The target was a DUF503 domain-containing protein from Bacillales: MMASVRCELFIYEAQSLKDKRSVLQSVLRKVRQRCNVSAAETGYQQTWQRAELSLCAVAASKKSAEAELLRALAIIDQAEAAERTLTNWEWA

The starting antibody Fv was: VH: QVQLLESGAELARPGASVKLSCKASGYTFTSSIMQWVRQRPGQGLEWIGAIFPSNGDTRYSQKFKGKATLTADTSSSTASMQLSSLASEDSAVYYCARLRNIDSYWGQGTSVTVSS VL: DIQMTQSPSSLSASLGGKVTITCKANQDVHSLLAWYQHKPGKGPRLLIYYASTLASGISSRFSGSGSGRDYSFSISNLEPEDAATYYCLQTLSDTRTFGGGTKLEIK

In silico complex, binder last:
Amino acid sequence: MMASVRCELFIYEAQSLKDKRSVLQSVLRKVRQRCNVSAAETGYQQTWQRAELSLCAVAASKKSAEAELLRALAIIDQAEAAERTLTNWEWA
Amino acid sequence: QVQLLESGAELARPGASVKLSCKASGYTFTSSIMQWVRQRPGQGLEWIGAIFPSNGDTRYSQKFKGKATLTADTSSSTASMQLSSLASEDSAVYYCARLRNIDSYWGQGTSVTVSS
Amino acid sequence: DIQMTQSPSSLSASLGGKVTITCKANQDVHSLLAWYQHKPGKGPRLLIYYASTLASGISSRFSGSGSGRDYSFSISNLEPEDAATYYCLQTLSDTRTFGGGTKLEIK
């Protein structure tokens, strides 16, 4: 069973693409270390204060895959430098 | 400490417009989304819309499209909401709020009274 | 916009008791749902986010559960200060939606 989510982040105070990438690398590292998900930046690559992240989880049940994605979103939402603004669930 | 200070009470006639303001302090104004919520007398909370102060992007509840217009002035750390074509059902307390997914901070509320 | 149907609209309960409030969404909100407490003269207070996670500083007497479209919120061991109006809020969409609210009276 697979689940996916696509979310937008607003990166506070980023003044360059380098600032944004530093924030995203920190967030993605924590997600990958603590969750069984595949995660990548998939949009707004040339924008300083916006990013789109796509995450996917595979588990024995749909409920378990969605729970893994919710745990990943919790890590993202605790980031001090960014705020998740829009969330789209694309697969079940 | 995050603080949101809203403008004072408004009294307006039907068909008029009012502009409510919300001054933020205790955080970087451009580092958060500002949201607006109202509560009519004896009714529940209604989400109106949100503004991204760093770029001016907005989101509106379908009910409030055409009624509310959200703006932000980053130089004064102030978000504003203009309510147009006021009617008696727009009489309410209006809150600005910083509603993150894991915490929230609210203004004290601004009373708007629409009477003929 | 996502619609949230909250029930009951009001209820009354005794000190030390337990109450349960429900919210139903018109689509799956994937546990991206919060519960708020609102007392007269104060701003709303976040109690629970992600359907079941207690917000910082919130008593474990408050609890939430549910998934998909159907969510529940409970208060155990009721205290006088629990008299308030409670709201669910879907946090999936960036056009947030509150439930209609539940007024709790403590008798």

Every structure and effect on binding here is a computed prediction, not a measurement.

Round 1 tried L:Leu32Trp + L:Arg96Gln (H: and L: mark the binder's heavy and light chains, each numbered sequentially; target residues have no prefix). The leucine rested against Leu70, while the arginine had no lasting target contact. Predicted affinity fell sharply. The variant could not be placed reliably on the target, leaving the cause unclear.

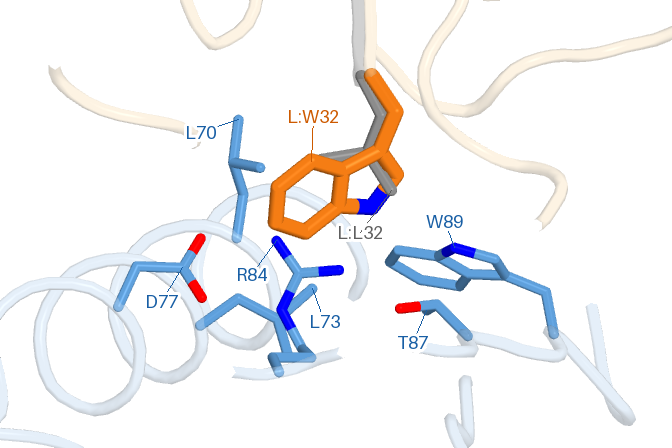
L:Leu32Trp overlaid on the earlier pose, with the old side chain gray, the new one orange and target residues, including Leu70 and Arg84, blue. The close-ups each come from a single predicted structure, whose polar contacts are dashed; the description keeps to bonds found in a majority of the models.

Round 2 tested H:Leu99Ala + L:Asp94Gln. The leucine grazed Glu83, and the aspartate brushed Thr85 and Leu86. With this pair, the modelled association seemed to deteriorate. No dependable binding geometry emerged to explain why.

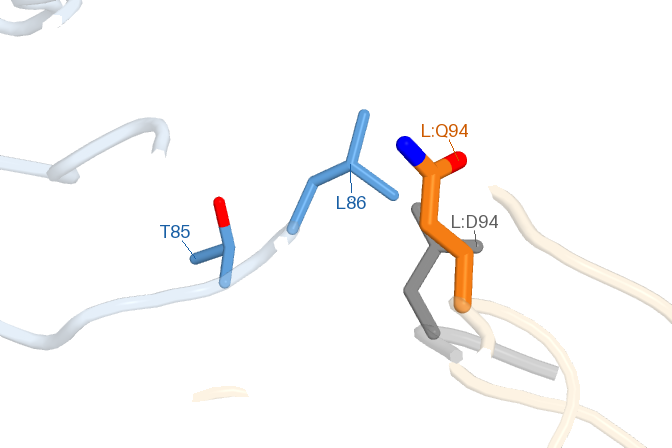
L:Asp94Gln overlaid on the earlier pose, near Thr85 and Leu86.

Round 3 brought H:Asn101His + L:Leu32Asp. The asparagine, in CDR-H3, lay against Asp77 and hydrogen-bonded to the Arg84 backbone; the CDR-L1 leucine touched Leu70. The variant's predicted affinity rose above the starting design's, making it the new baseline. The histidine contacted Asp77 and Arg84, hydrogen-bonding to the latter, and the aspartate formed a salt bridge with Arg84. Elsewhere, H:Ser31 and H:Ser54 gained hydrogen bonds to Eu13 and Gln49, respectively. Giving the positive Arg84 polar partners probably helped, though neither mutation was tested alone.

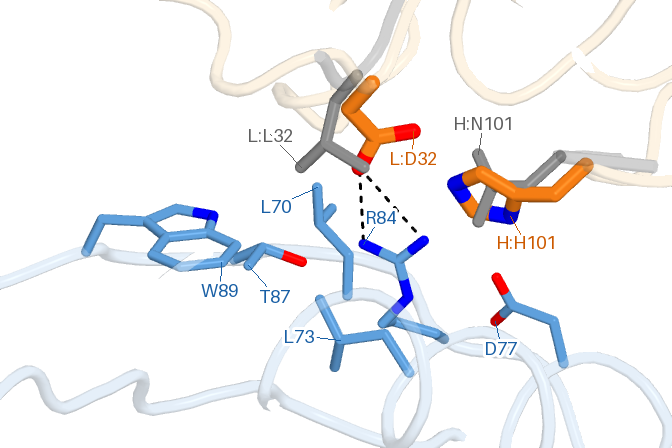
H:Asn101His + L:Leu32Asp beside Leu70, Asp77 and Arg84.

Round 4 combined H:Thr30Ala + H:Leu99Tyr. The threonine hydrogen-bonded to Glu13, and the leucine skimmed Glu83. The pair was predicted to weaken affinity greatly. Alanine, lacking a hydroxyl, lost that bond, and tyrosine only brushed Glu83, Arg84 and Thr85. H:Thr28 picked up Glu13, while H:Arg100 traded its bond to the Ala79 backbone for a Glu83 salt bridge. The bulky ring may have disturbed CDR-H3.

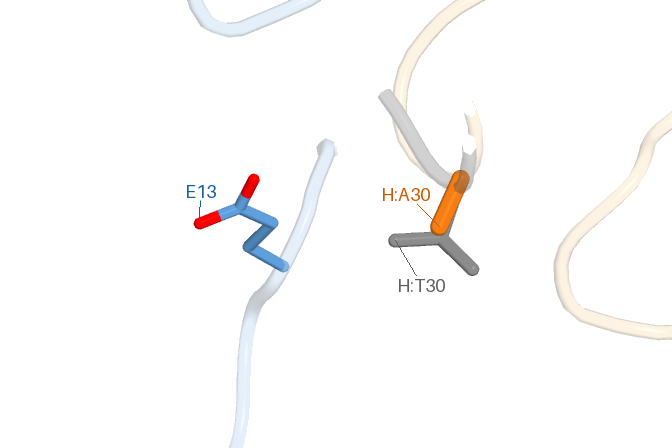
H:Thr30Ala next to Glu13.

Round 5 tried H:Ile33Asp + H:His101Gln. The isoleucine leaned on Glu83, and the histidine engaged Asp77 and Arg84. With these mutations, the computed association deteriorated badly. No trustworthy complex emerged, but placing a negative charge beside Glu83 and removing the histidine ring were both plausible costs.

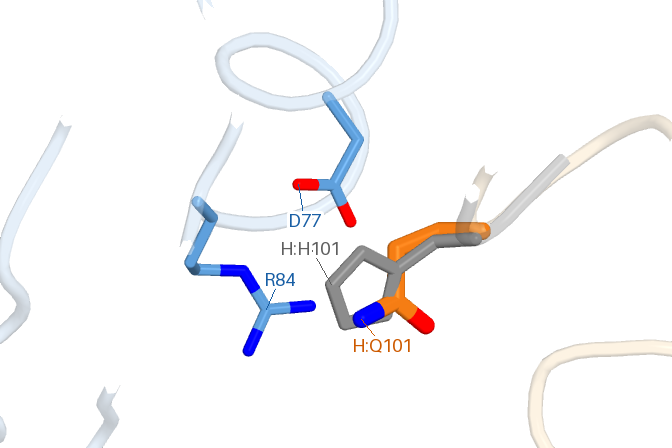
H:His101Gln with Asp77 and Arg84.

Round 6 introduced L:Asp32Gln + L:Tyr50Phe. The aspartate paired with Arg84, while the CDR-L2 tyrosine touched Ala74 and Asp77 and hydrogen-bonded to the latter. Predicted affinity sank below the baseline. Glutamine kept a hydrogen bond to Arg84, phenylalanine settled against Leu73 and Ala74, and the H:His101 bond shifted to the Arg84 backbone. Losing the charge pairing was a likely contributor.

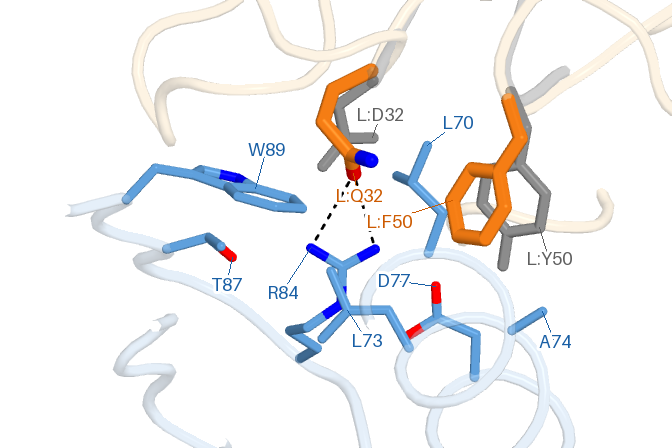
L:Asp32Gln + L:Tyr50Phe among Leu73, Ala74, Asp77 and Arg84.

Round 7, H:His101Lys + L:Asp32Tyr, replaced the histidine and aspartate that held Arg84. This was predicted to weaken affinity severely. The new contacts were uncertain, but adding a positive charge near an arginine while removing a negative one was probably unfavorable.

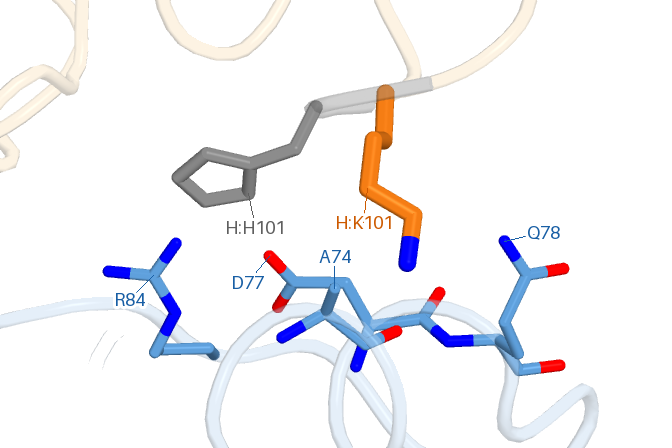
H:His101Lys overlaid on the earlier pose, near Asp77, Gln78 and Arg84.

Round 8 tested H:Leu99Val alone, at the leucine that grazed Glu83. With valine, the modelled association seemed to worsen. The glancing contact remained and H:Arg100 gained a salt bridge to Glu83, so the contacts offered no clear explanation. Perhaps leucine supported the loop's shape better.

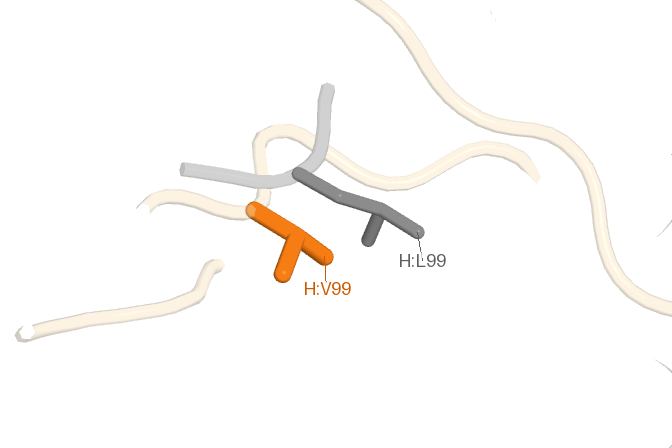
H:Leu99Val, with no target residue close enough to show.

Round 9 paired H:Ser32Phe + H:Arg100Val. The serine lightly touched Tyr12, and the arginine hydrogen-bonded to the backbone of Asp77 and Ala79. Expected affinity dropped far below the baseline. The variant had no convincing placement. Valine's side chain cannot donate those bonds, and phenylalanine may have crowded its surroundings.

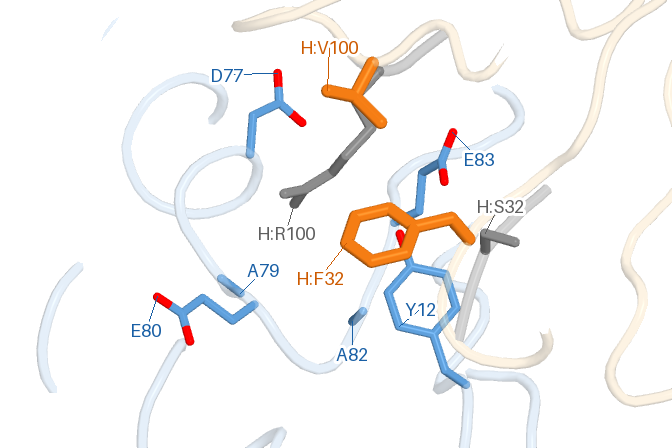
H:Ser32Phe + H:Arg100Val overlaid on the earlier pose, near Tyr12, Asp77 and Ala79.

Round 10 tried H:Ser32Gly + L:Tyr50Gln, changing the serine beside Tyr12 and the tyrosine on Ala74 and Asp77. The pair improved predicted affinity and was kept. Glycine still only skimmed Tyr12, whereas glutamine lay against Leu70 and hydrogen-bonded to its backbone. L:Ser31 also reached Leu70, and Glu83 gained a salt bridge from H:Arg100 and a hydrogen bond from H:His101. The smaller residues may together have allowed a closer fit.

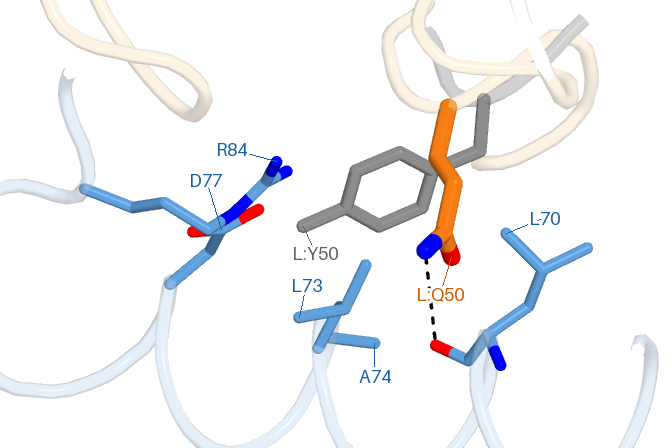
L:Tyr50Gln beside Leu70, Ala74 and Asp77.

Round 11 made L:Leu92Asp in CDR-L3, where leucine rested on Thr87. With aspartate, the predicted association deteriorated steeply. No reliable arrangement was found, but burying a charge in place of a nonpolar contact was probably costly.

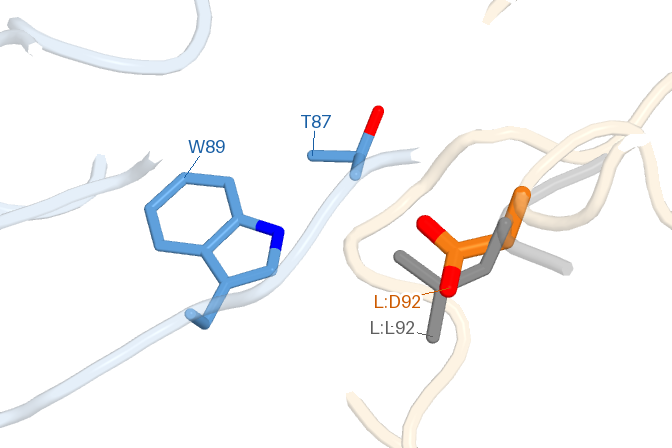
L:Leu92Asp near Thr87 and Trp89.

Round 12 tested L:Thr95Leu, at a CDR-L3 residue with no persistent target contact. The variant's computed affinity climbed above the baseline, and the mutation was carried forward. Leucine did not engage the target either, although H:Ser31 gained a backbone hydrogen bond to Glu13. The benefit was presumably indirect.

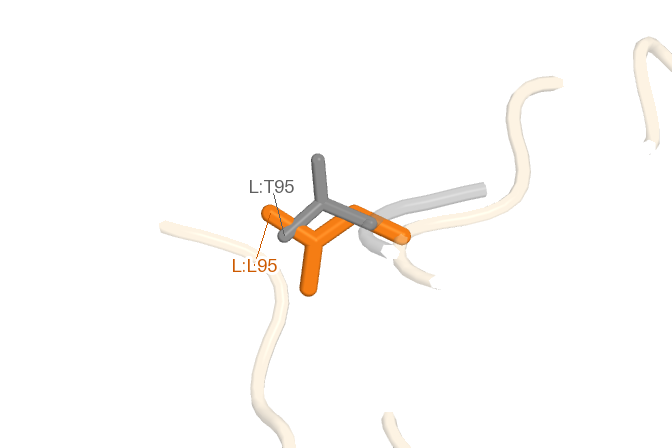
L:Thr95Leu, with no target residue near enough to draw.

Round 13 combined H:Thr30Arg + L:His30Met. The threonine hydrogen-bonded to Glu13; the histidine bonded to Glu66 and sat against Trp89 and Trp91. The pair weakened predicted affinity. Arginine formed a salt bridge with Glu13, but H:Ser31 lost its backbone bond there. Methionine kept the histidine's neighbors without the Glu66 hydrogen bond. Those losses may have outweighed the new charge pair.

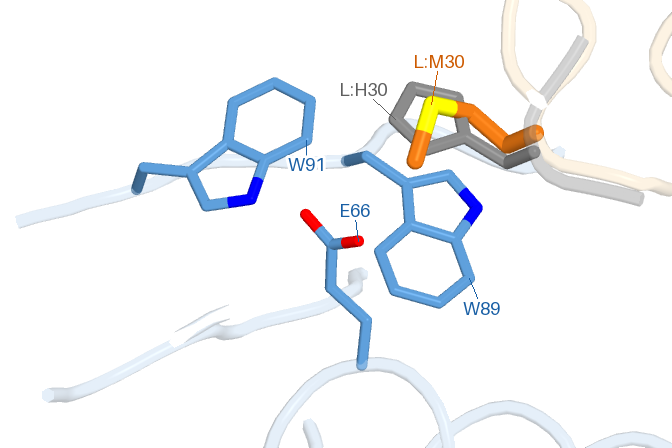
L:His30Met with Glu66, Trp89 and Trp91.

Round 14 introduced H:Ser31Trp + L:Asp32Gly. The serine touched Tyr12 and hydrogen-bonded to Glu13, and the aspartate paired with Arg84. With both replaced, the modelled association seemed to decline. Tryptophan spread across Tyr12, Glu13, Glu80 and Ala81, but Arg84 lost its salt bridge and its bond from H:His101. Broader contact apparently could not replace specific polar interactions.

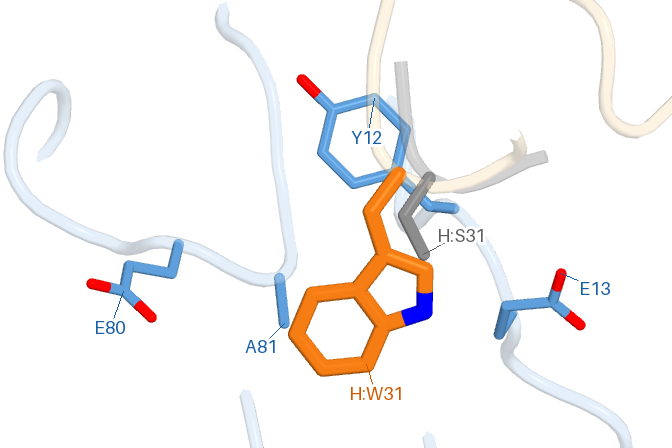
H:Ser31Trp among Tyr12, Glu13, Glu80 and Ala81.

Round 15 tried H:Asp57Glu + L:Leu92Pro. The CDR-H2 aspartate by then had no stable target contact, and the leucine lay on Thr87. Predicted affinity rose above the baseline, and both mutations stayed. Glutamate formed a salt bridge with Arg50, and the proline's backbone hydrogen-bonded to that of Thr87, although H:Arg100 and L:Arg96 lost salt bridges to Glu83. Glutamate's longer reach and proline's rigidity could each have helped.

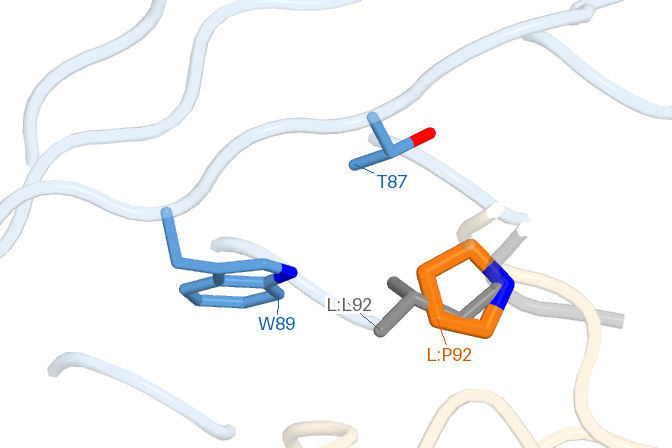
L:Leu92Pro near Thr87 and Trp89.

That variant was the best overall, predicted to bind far better than the start. It carried H:Ser32Gly + H:Asp57Glu + H:Asn101His + L:Leu32Asp + L:Tyr50Gln + L:Leu92Pro + L:Thr95Leu.

Its sequence was: VH: QVQLLESGAELARPGASVKLSCKASGYTFTSGIMQWVRQRPGQGLEWIGAIFPSNGETRYSQKFKGKATLTADTSSSTASMQLSSLASEDSAVYYCARLRHIDSYWGQGTSVTVSS VL: DIQMTQSPSSLSASLGGKVTITCKANQDVHSDLAWYQHKPGKGPRLLIYQASTLASGISSRFSGSGSGRDYSFSISNLEPEDAATYYCLQTPSDLRTFGGGTKLEIK

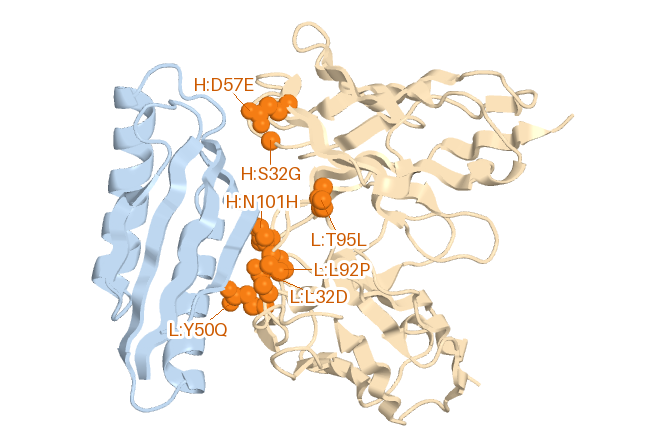
The final complex, with the target pale blue, the binder pale orange and mutated side chains as orange spheres.

The predictions favored a binder that met Arg84 with an acid at L:32 and histidine at H:101, and reached Arg50 with glutamate at H:57. They also favored bonds to the target's backbone, from arginine at H:100, glutamine at L:50 and the main chain of proline at L:92. Small hydroxyl-bearing residues at H:30 and H:31 suited Glu13, with glycine alongside at H:32. Histidine at L:30 suited Glu66 and the nearby tryptophans, and isoleucine at H:33 lay against Glu83. Leucine was preferred at H:99 and L:95 despite little or no target contact.

The designs that fared worse put acids at L:92 or H:33, introduced bulky aromatics, or removed the partners of Arg84, among other changes. Because most mutations came in pairs, only the comparisons at H:99, L:92 and L:95 had support from single changes.